Scientist: A phenylalanine projects from a helix of our target, a DNA-binding MarR family transcriptional regulator from Eubacteriales, and a 63-residue minibinder is modelled against it.

The target sequence: MEMRENMPGILFQSVERARKQAIQTELSRRGLGTLGQPMILFLLKDKGREGRIAAQKELSDAMHVSPATVAVSLKSLEREGYVEKLADETDQRRKAVRLTPKGEAAIQRCVQVFEAVDQSMFEGFRPEETRQACGYLMRMLHNLRGDLPPERMNCQC

The starting binder: MSSDDQAEMGLRAAQRLAEDTGGRIPERKLLAGVSLLLYMFEENGASAESVDDFYDKLRRFLS

Computed backbone of the complex, before any changes:
Amino acid sequence: MEMRENMPGILFQSVERARKQAIQTELSRRGLGTLGQPMILFLLKDKGREGRIAAQKELSDAMHVSPATVAVSLKSLEREGYVEKLADETDQRRKAVRLTPKGEAAIQRCVQVFEAVDQSMFEGFRPEETRQACGYLMRMLHNLRGDLPPERMNCQC
Amino acid sequence: MSSDDQAEMGLRAAQRLAEDTGGRIPERKLLAGVSLLLYMFEENGASAESVDDFYDKLRRFLS
């Protein structure tokens, strides 16, 4: 059965899924597909003048996940060159990692992916068409949430 | 309070960041940064605690 304009629920689900898949595909095409925990890179970047260093316990605490989960994510990020371990062989609980220049650049590249995917989704739209589509999306959100005081929702009709 | 509050926090953070940087960051990039953070929050079960927290995260992601 082919997609048709009279299938709004199916169309919404399909567009949402396609956008998420396009983001994941583009991340993989750019070599970013292994960023399963980009939050780690963000947390390291937030360290500022400390050289973007954090102990694994600090990361697991900030992310509300187990140390084992962080360790798996760090191993993947280290393999890809986004972080590097600092030599501290004396205390496993205080093992620290540092954000590399490649890791810093990866954050910027992720922003570019989101920019590119959304731009591609509206390719060929005139600016007025994009505004109208977004207006319809806002009206749909309002109808489903019921938390904004609009022109009075659907007037109970 | 709700997960929908995260999107509103993000938009308010983006507006404040646009003002603070004098429009030097293109609007597309600000909104892409908000989308990225919302995506990351959903994938990791995380959230911003406030507009200020979202602003700090957004500023760091775009710097």

How do they meet?

Colleague: That residue is target Phe114, and Ala32, Ser35, Leu36 and Tyr39 of the binder's second helix gather around it. The third helix reaches target Phe42, and the first reaches target Arg145. Every structure and outcome here is inferred by computation, and none is observed experimentally. Each trial is compared with the parent sequence, the best design up to that point.

Scientist: What does D4P/L36Q do?

Colleague: It ranks worse. Binder Asp4 lies against target Arg145, and binder Leu36 against target Cys110, Val111 and Phe114, but the variant has no reliable placement. Polar glutamine may suit that greasy patch poorly, though proline could also disturb the first helix.

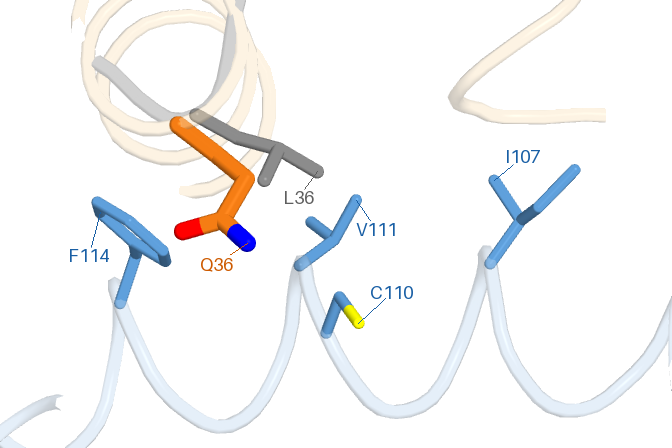
L36Q overlaid on the parent pose, with the old side chain gray, the new one orange, and target Cys110, Val111 and Phe114 blue. Throughout, dashed lines are the polar contacts of just the one model drawn; some don't hold up in repeat predictions, and the text doesn't count them.

Scientist: And R60E, in the third helix?

Colleague: It ranks about the same, so the parent sequence stays. Arginine rests on target Asp46, whereas glutamate makes a backbone hydrogen bond to target Lys45 and a salt bridge with target Arg52. Either charge apparently finds a partner here.

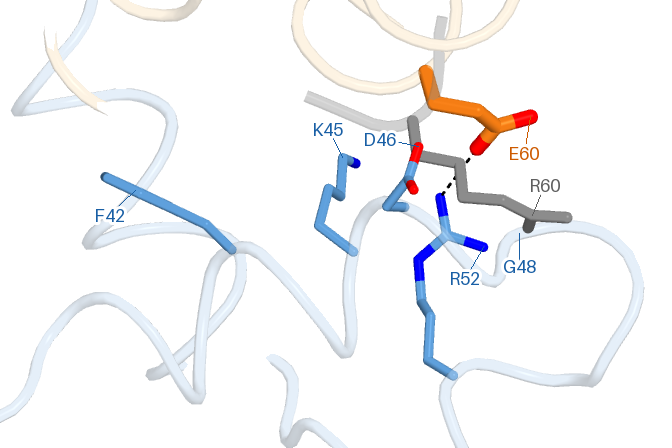
R60E with target Lys45, Asp46 and Arg52.

Scientist: How about F61A, next door?

Colleague: That is expected to be a weaker binder. The phenylalanine ring sits against target Phe42 and Ile107, while its backbone bonds to target Gln108. With alanine, no dependable pose emerges, suggesting that a methyl group cannot replace the ring's hydrophobic surface.

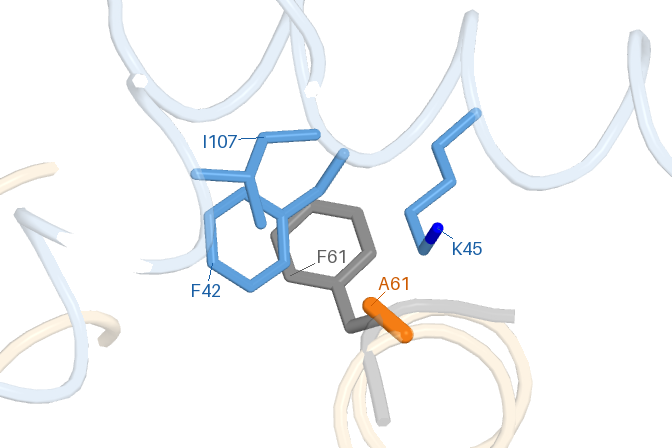
F61A with target Phe42, Lys45 and Ile107.

Scientist: What happens with D4T/Y39V/L62K?

Colleague: It comes out behind in the prediction. The original residues touch target Arg145, Phe114 and Val111, respectively, and the variant's placement is uncertain. Losing an aromatic ring or putting a charge beside valine could each hurt, but the trial cannot separate the substitutions.

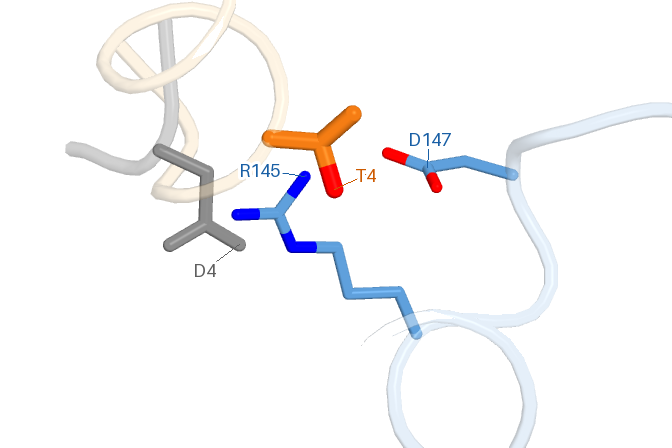
D4T overlaid on the parent pose, near target Arg145 and Asp147.

Scientist: And S63Y, at the binder's tail?

Colleague: The ranking is essentially unchanged. Serine's backbone bonds to target Lys45 and Gln108, while tyrosine only grazes that lysine. Those terminal hydrogen bonds seem dispensable, and the substitution is not kept.

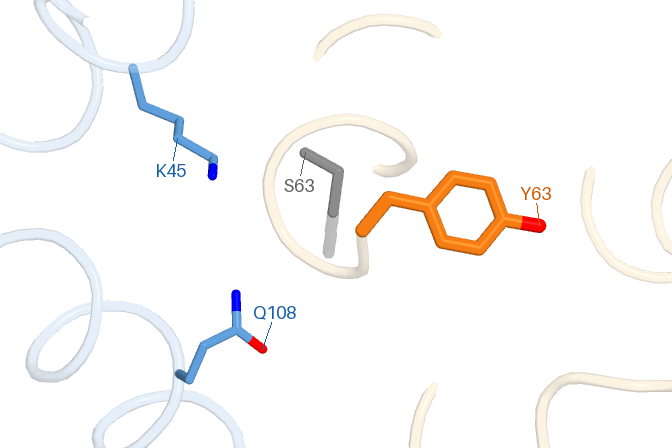
S63Y with target Lys45 and Gln108.

Scientist: How does D4L/L36M/L62K fare?

Colleague: It ranks worse, and its contacts cannot be read reliably. Methionine keeps binder position 36 hydrophobic, though it differs from leucine in shape and flexibility. Lysine again replaces the leucine resting on target Val111, making it a suspect, but any of the three could contribute.

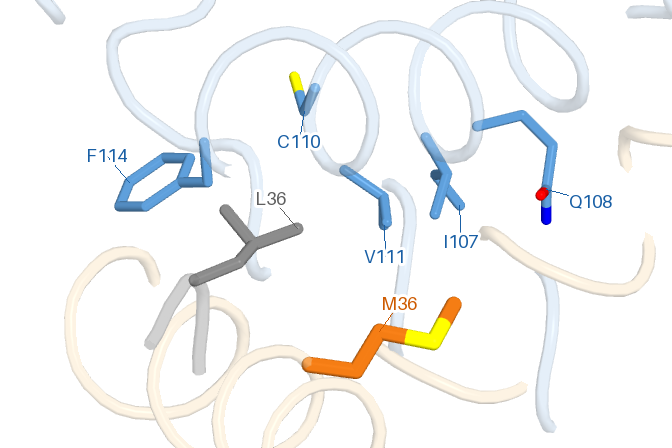
L36M overlaid on the parent pose, near target Cys110, Val111 and Phe114.

Scientist: What about S35Y, in the second helix?

Colleague: The prediction puts it behind. The small serine fits against target Phe114, and with tyrosine the binder finds no convincing position. A bulky, rigid ring may be hard to accommodate there.

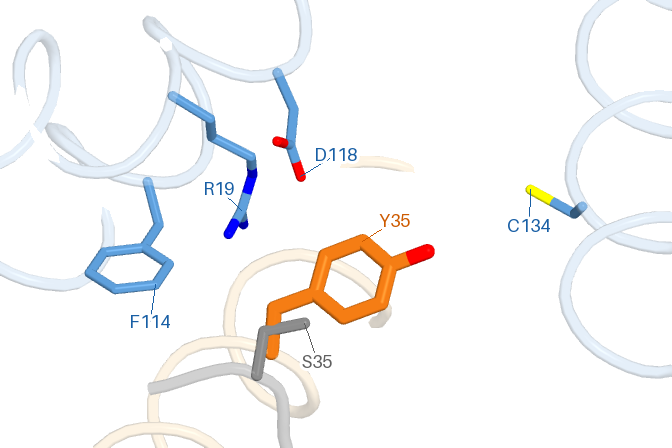
S35Y with target Arg19, Phe114 and Asp118.

Scientist: And the pair D4E/R60H?

Colleague: It comes out about level and is not kept. Binder Glu4 loses aspartate's contact with target Arg145. Binder His60 still touches target Asp46 and adds packing and hydrogen bonds with target Lys45. The effects may cancel, or both may be small.

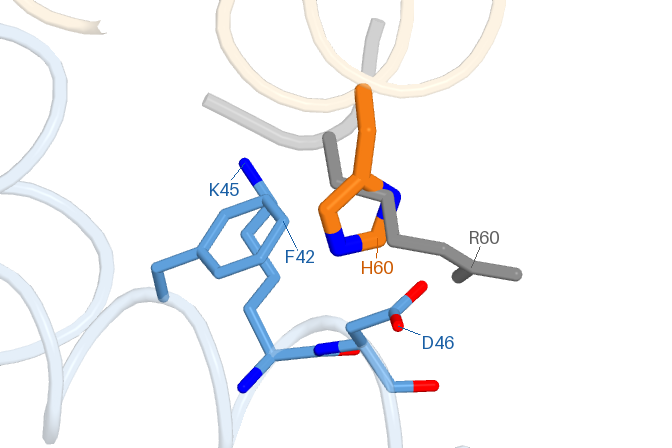
R60H with target Phe42, Lys45 and Asp46.

Scientist: What comes of K29R/L31M/L36E?

Colleague: Weaker binding is predicted, with no trustworthy pose. In the parent sequence, Lys29 only brushes the target and Leu31 has no steady contact, while Leu36 sits in the hydrophobic patch. Burying a carboxylate is costly, so L36E is the likeliest cause, though it is not isolated.

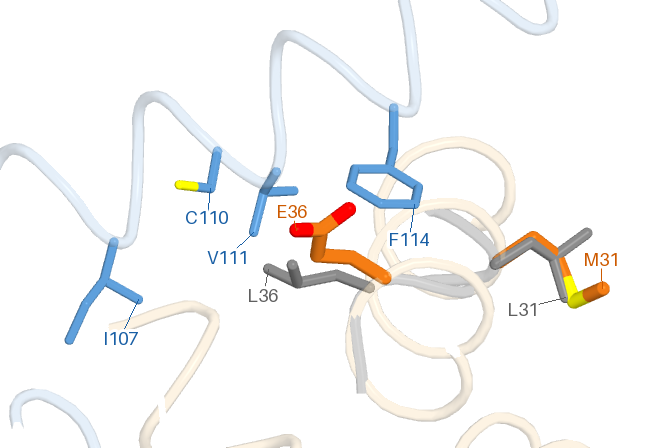
L36E and L31M overlaid on the parent pose, near target Cys110, Val111 and Phe114.

Scientist: What does S35M give?

Colleague: Much the same ranking, so serine stays. Methionine keeps the contact with target Phe114 and also reaches target Asp118. Set beside tyrosine, this suggests that a larger side chain is tolerated if it can bend.

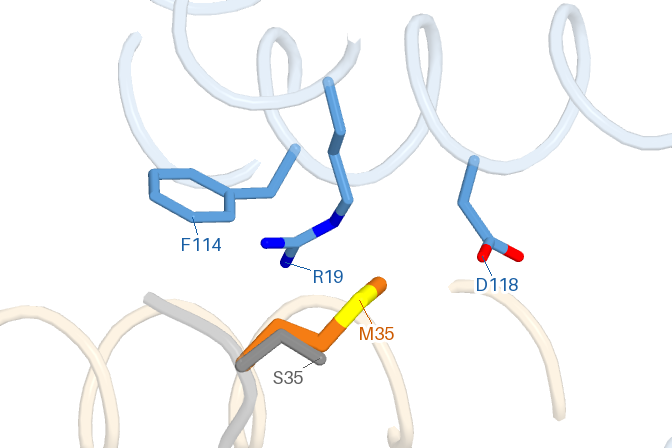
S35M with target Arg19, Phe114 and Asp118.

Scientist: And the charge reversal R28E?

Colleague: It ranks worse. Binder Arg28 lies against target Glu115, and the variant cannot be placed with confidence. Repulsion between neighbouring glutamates is a plausible reason.

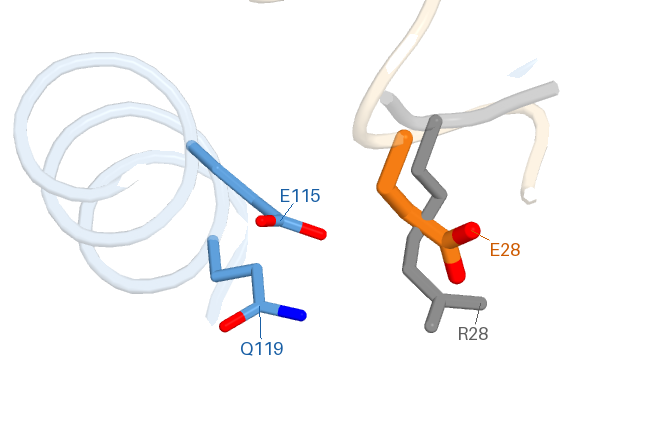
R28E with target Glu115 and Gln119.

Scientist: Where does Y39H/M40S/L62V land?

Colleague: Behind in the prediction, without a settled pose. Binder Tyr39 covers target Phe114, binder Met40 meets target Pro38 and Met39, and binder Leu62 meets target Val111. All three replacements are smaller and two are more polar, so together they probably give up hydrophobic packing.

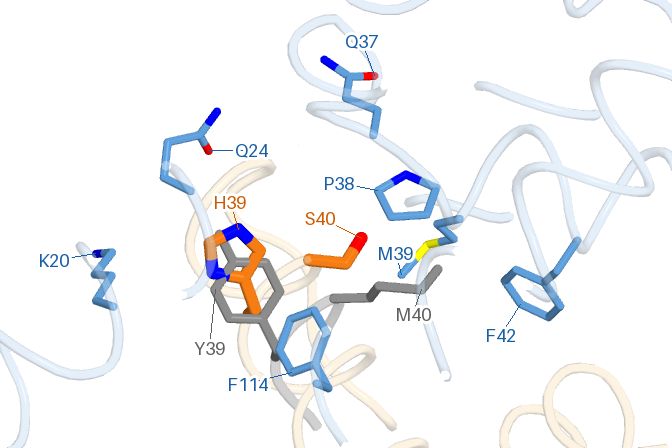
M40S and Y39H with target Pro38, Met39 and Phe114.

Scientist: What about D4A?

Colleague: It ranks far better and becomes the parent sequence. Alanine touches target Arg145, as aspartate does. Elsewhere, binder Tyr39 and Glu43 gain contact with target Met39, and binder Asn44 makes a backbone hydrogen bond to target His64, while packing of binder Met40 on target Pro38 and binder Arg60 on target Asp46 is lost. A small, neutral, helix-favoring residue may let the binder seat differently, but the local contacts do not explain so large a gain.

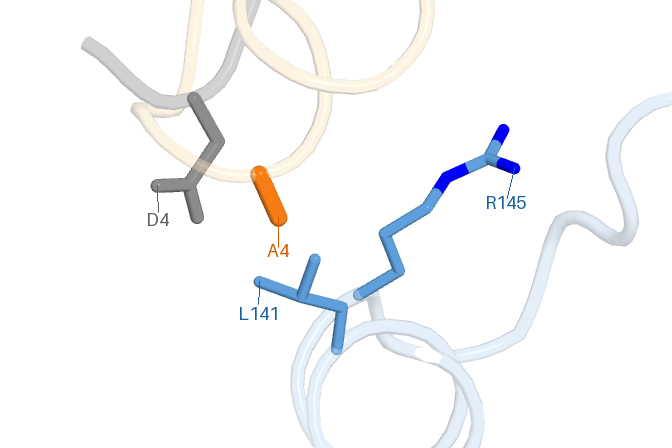
D4A with target Leu141 and Arg145.

Scientist: How does E8K/R12D compare?

Colleague: It ranks about level and is dropped. Binder Glu8 only skims target Arg145 in this parent, binder Arg12 has no lasting contact, and neither replacement engages the target. That probably explains why reversing both charges matters little.

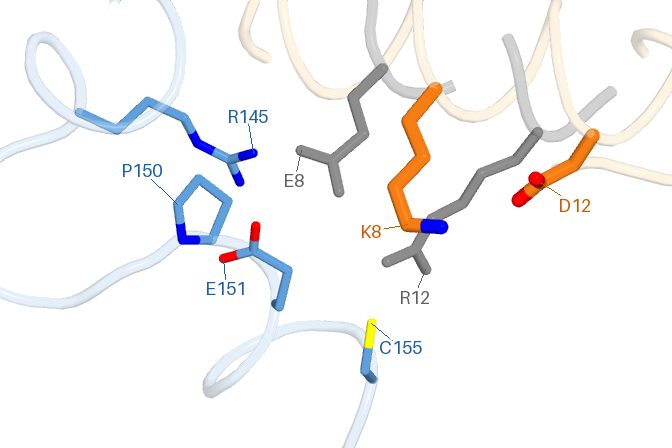
E8K and R12D with target Arg145, Pro150 and Glu151.

Scientist: And D5Y/N44W?

Colleague: This is expected to be a weaker binder. Binder position 5 is marginal with either residue. Binder Trp44 keeps contact with target Met39 and reaches target Met63, but the backbone bond to target His64 disappears, and binder Tyr39 leaves target Met39. The large ring may displace this edge, though D5Y could share responsibility.

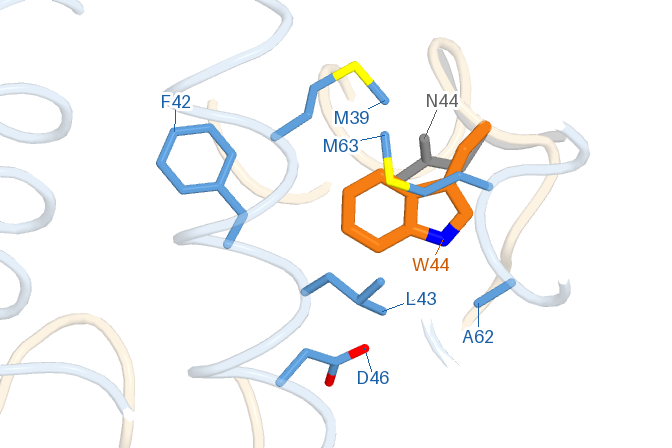
N44W with target Met39, Ala62 and Met63.

Scientist: What happens with Q15E/Y39W?

Colleague: It comes out ahead in the prediction, and both substitutions carry forward. Binder position 15 makes no steady contact either way. Binder Trp39 stays on target Phe114 and trades target Met39 for Ile23. Binder Glu8 and Leu11 also gain target Met153, and binder Asn44 gains target Ala62. The broader ring plausibly spans the hydrophobic surface better, but no trial tests it alone.

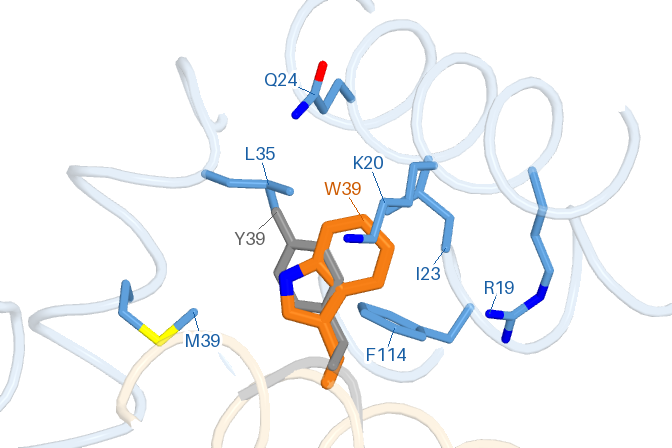
Y39W with target Ile23, Met39 and Phe114.

Scientist: How about E8F/F61V?

Colleague: The ranking hardly moves, and the parent sequence stays. Binder Phe8 gives up a salt bridge with target Arg145 to lie against target Met138, Leu141, His142 and Arg145. Binder Val61 retains target Phe42 and the backbone bond to Gln108, but loses target Lys45, Asp46 and Ile107. A gain at one position may offset a loss at the other.

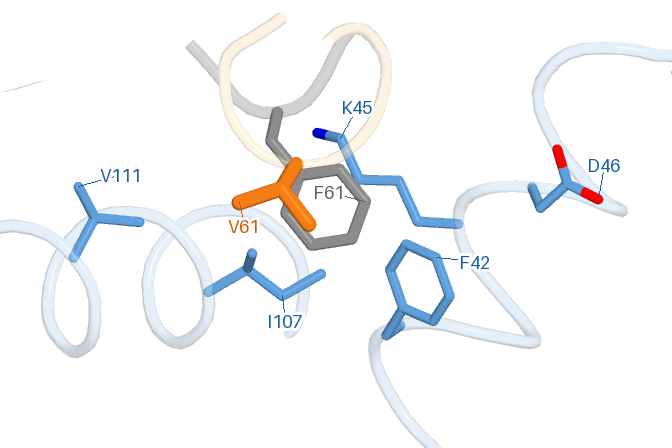
F61V with target Phe42, Lys45, Asp46 and Ile107.

Scientist: And E8F/K29R/K57R?

Colleague: It is expected to be a stronger binder and becomes the parent sequence. Binder Phe8 again covers the patch around target Leu141, now with binder Phe61 intact. Binder Arg29 hydrogen-bonds to target Gln108, which lysine only brushes. Binder Arg57 keeps the salt bridge to target Asp46, though binder Arg60 loses its own. The aromatic packing is an attractive explanation, but the arginines may share the credit.

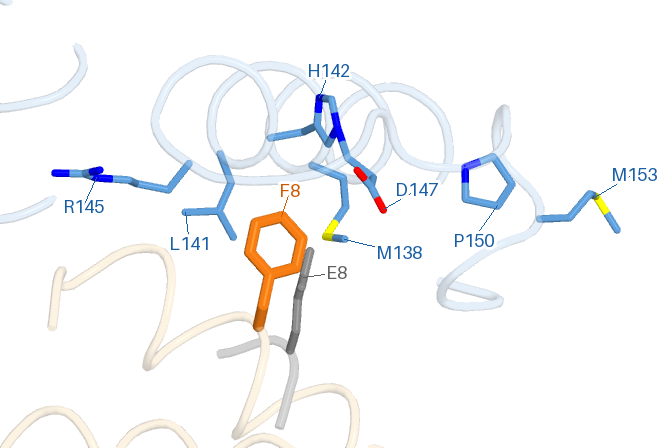
E8F with target Met138, Leu141, His142 and Arg145.

Scientist: What does F61K do?

Colleague: It ranks worse. Lysine still touches target Phe42 and Lys45, and adds a salt bridge to target Asp46 and a hydrogen bond to the Phe42 backbone. However, it loses target Ile107, and binder Arg29 shifts from target Gln108 to Val111 and Glu115. New polar contacts apparently do not repay the loss of the ring.

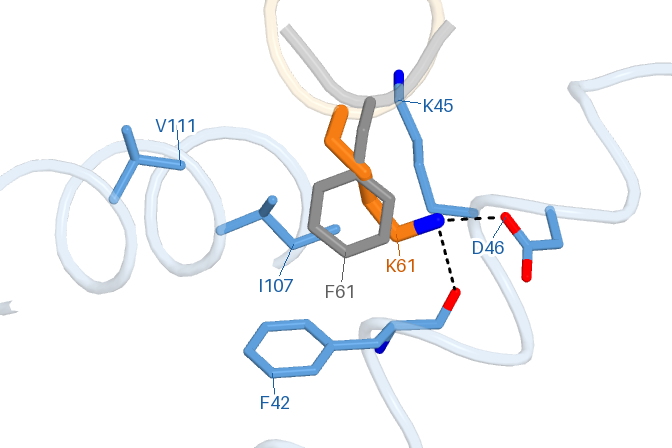
F61K with target Phe42, Asp46 and Ile107.

Scientist: Which design is best overall?

Colleague: The one carrying D4A/E8F/Q15E/K29R/Y39W/K57R, which ranks far better than the start and has a confidently predicted interface.

Its sequence: MSSADQAFMGLRAAERLAEDTGGRIPERRLLAGVSLLLWMFEENGASAESVDDFYDRLRRFLS

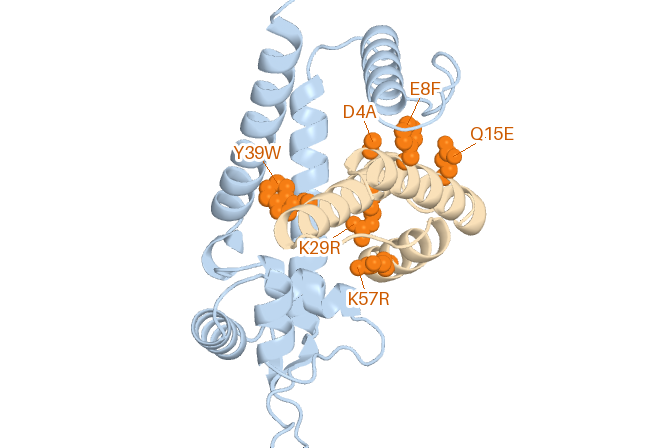
The final complex, with the target pale blue, the binder pale orange and the substituted side chains as orange spheres.

Scientist: So what does this target want from a binder?

Colleague: The predictions favor a hydrophobic center: binder Ala32, Leu36 and Trp39 around target Phe114, binder Met40 and Phe61 on target Phe42, and binder Leu62 on target Val111. In the first helix they favor small, neutral Ala4, the only gain traced to a single substitution, and probably aromatic Phe8 against the target helix bearing Leu141. Around the rim, the favored design pairs binder Arg28, Arg29 and Arg57 with target Glu115, Gln108 and Asp46, respectively, and keeps binder Asn44 by target His64. Binder positions 60 and 63 appear tolerant.

On the binder, the predictions disfavor alanine or lysine at 61, tyrosine at 35 and glutamate at 28. Less certainly, because those substitutions come in groups, they also disfavor polar residues at 36, lysine at 62, tryptophan at 44 and smaller side chains at 39 and 40.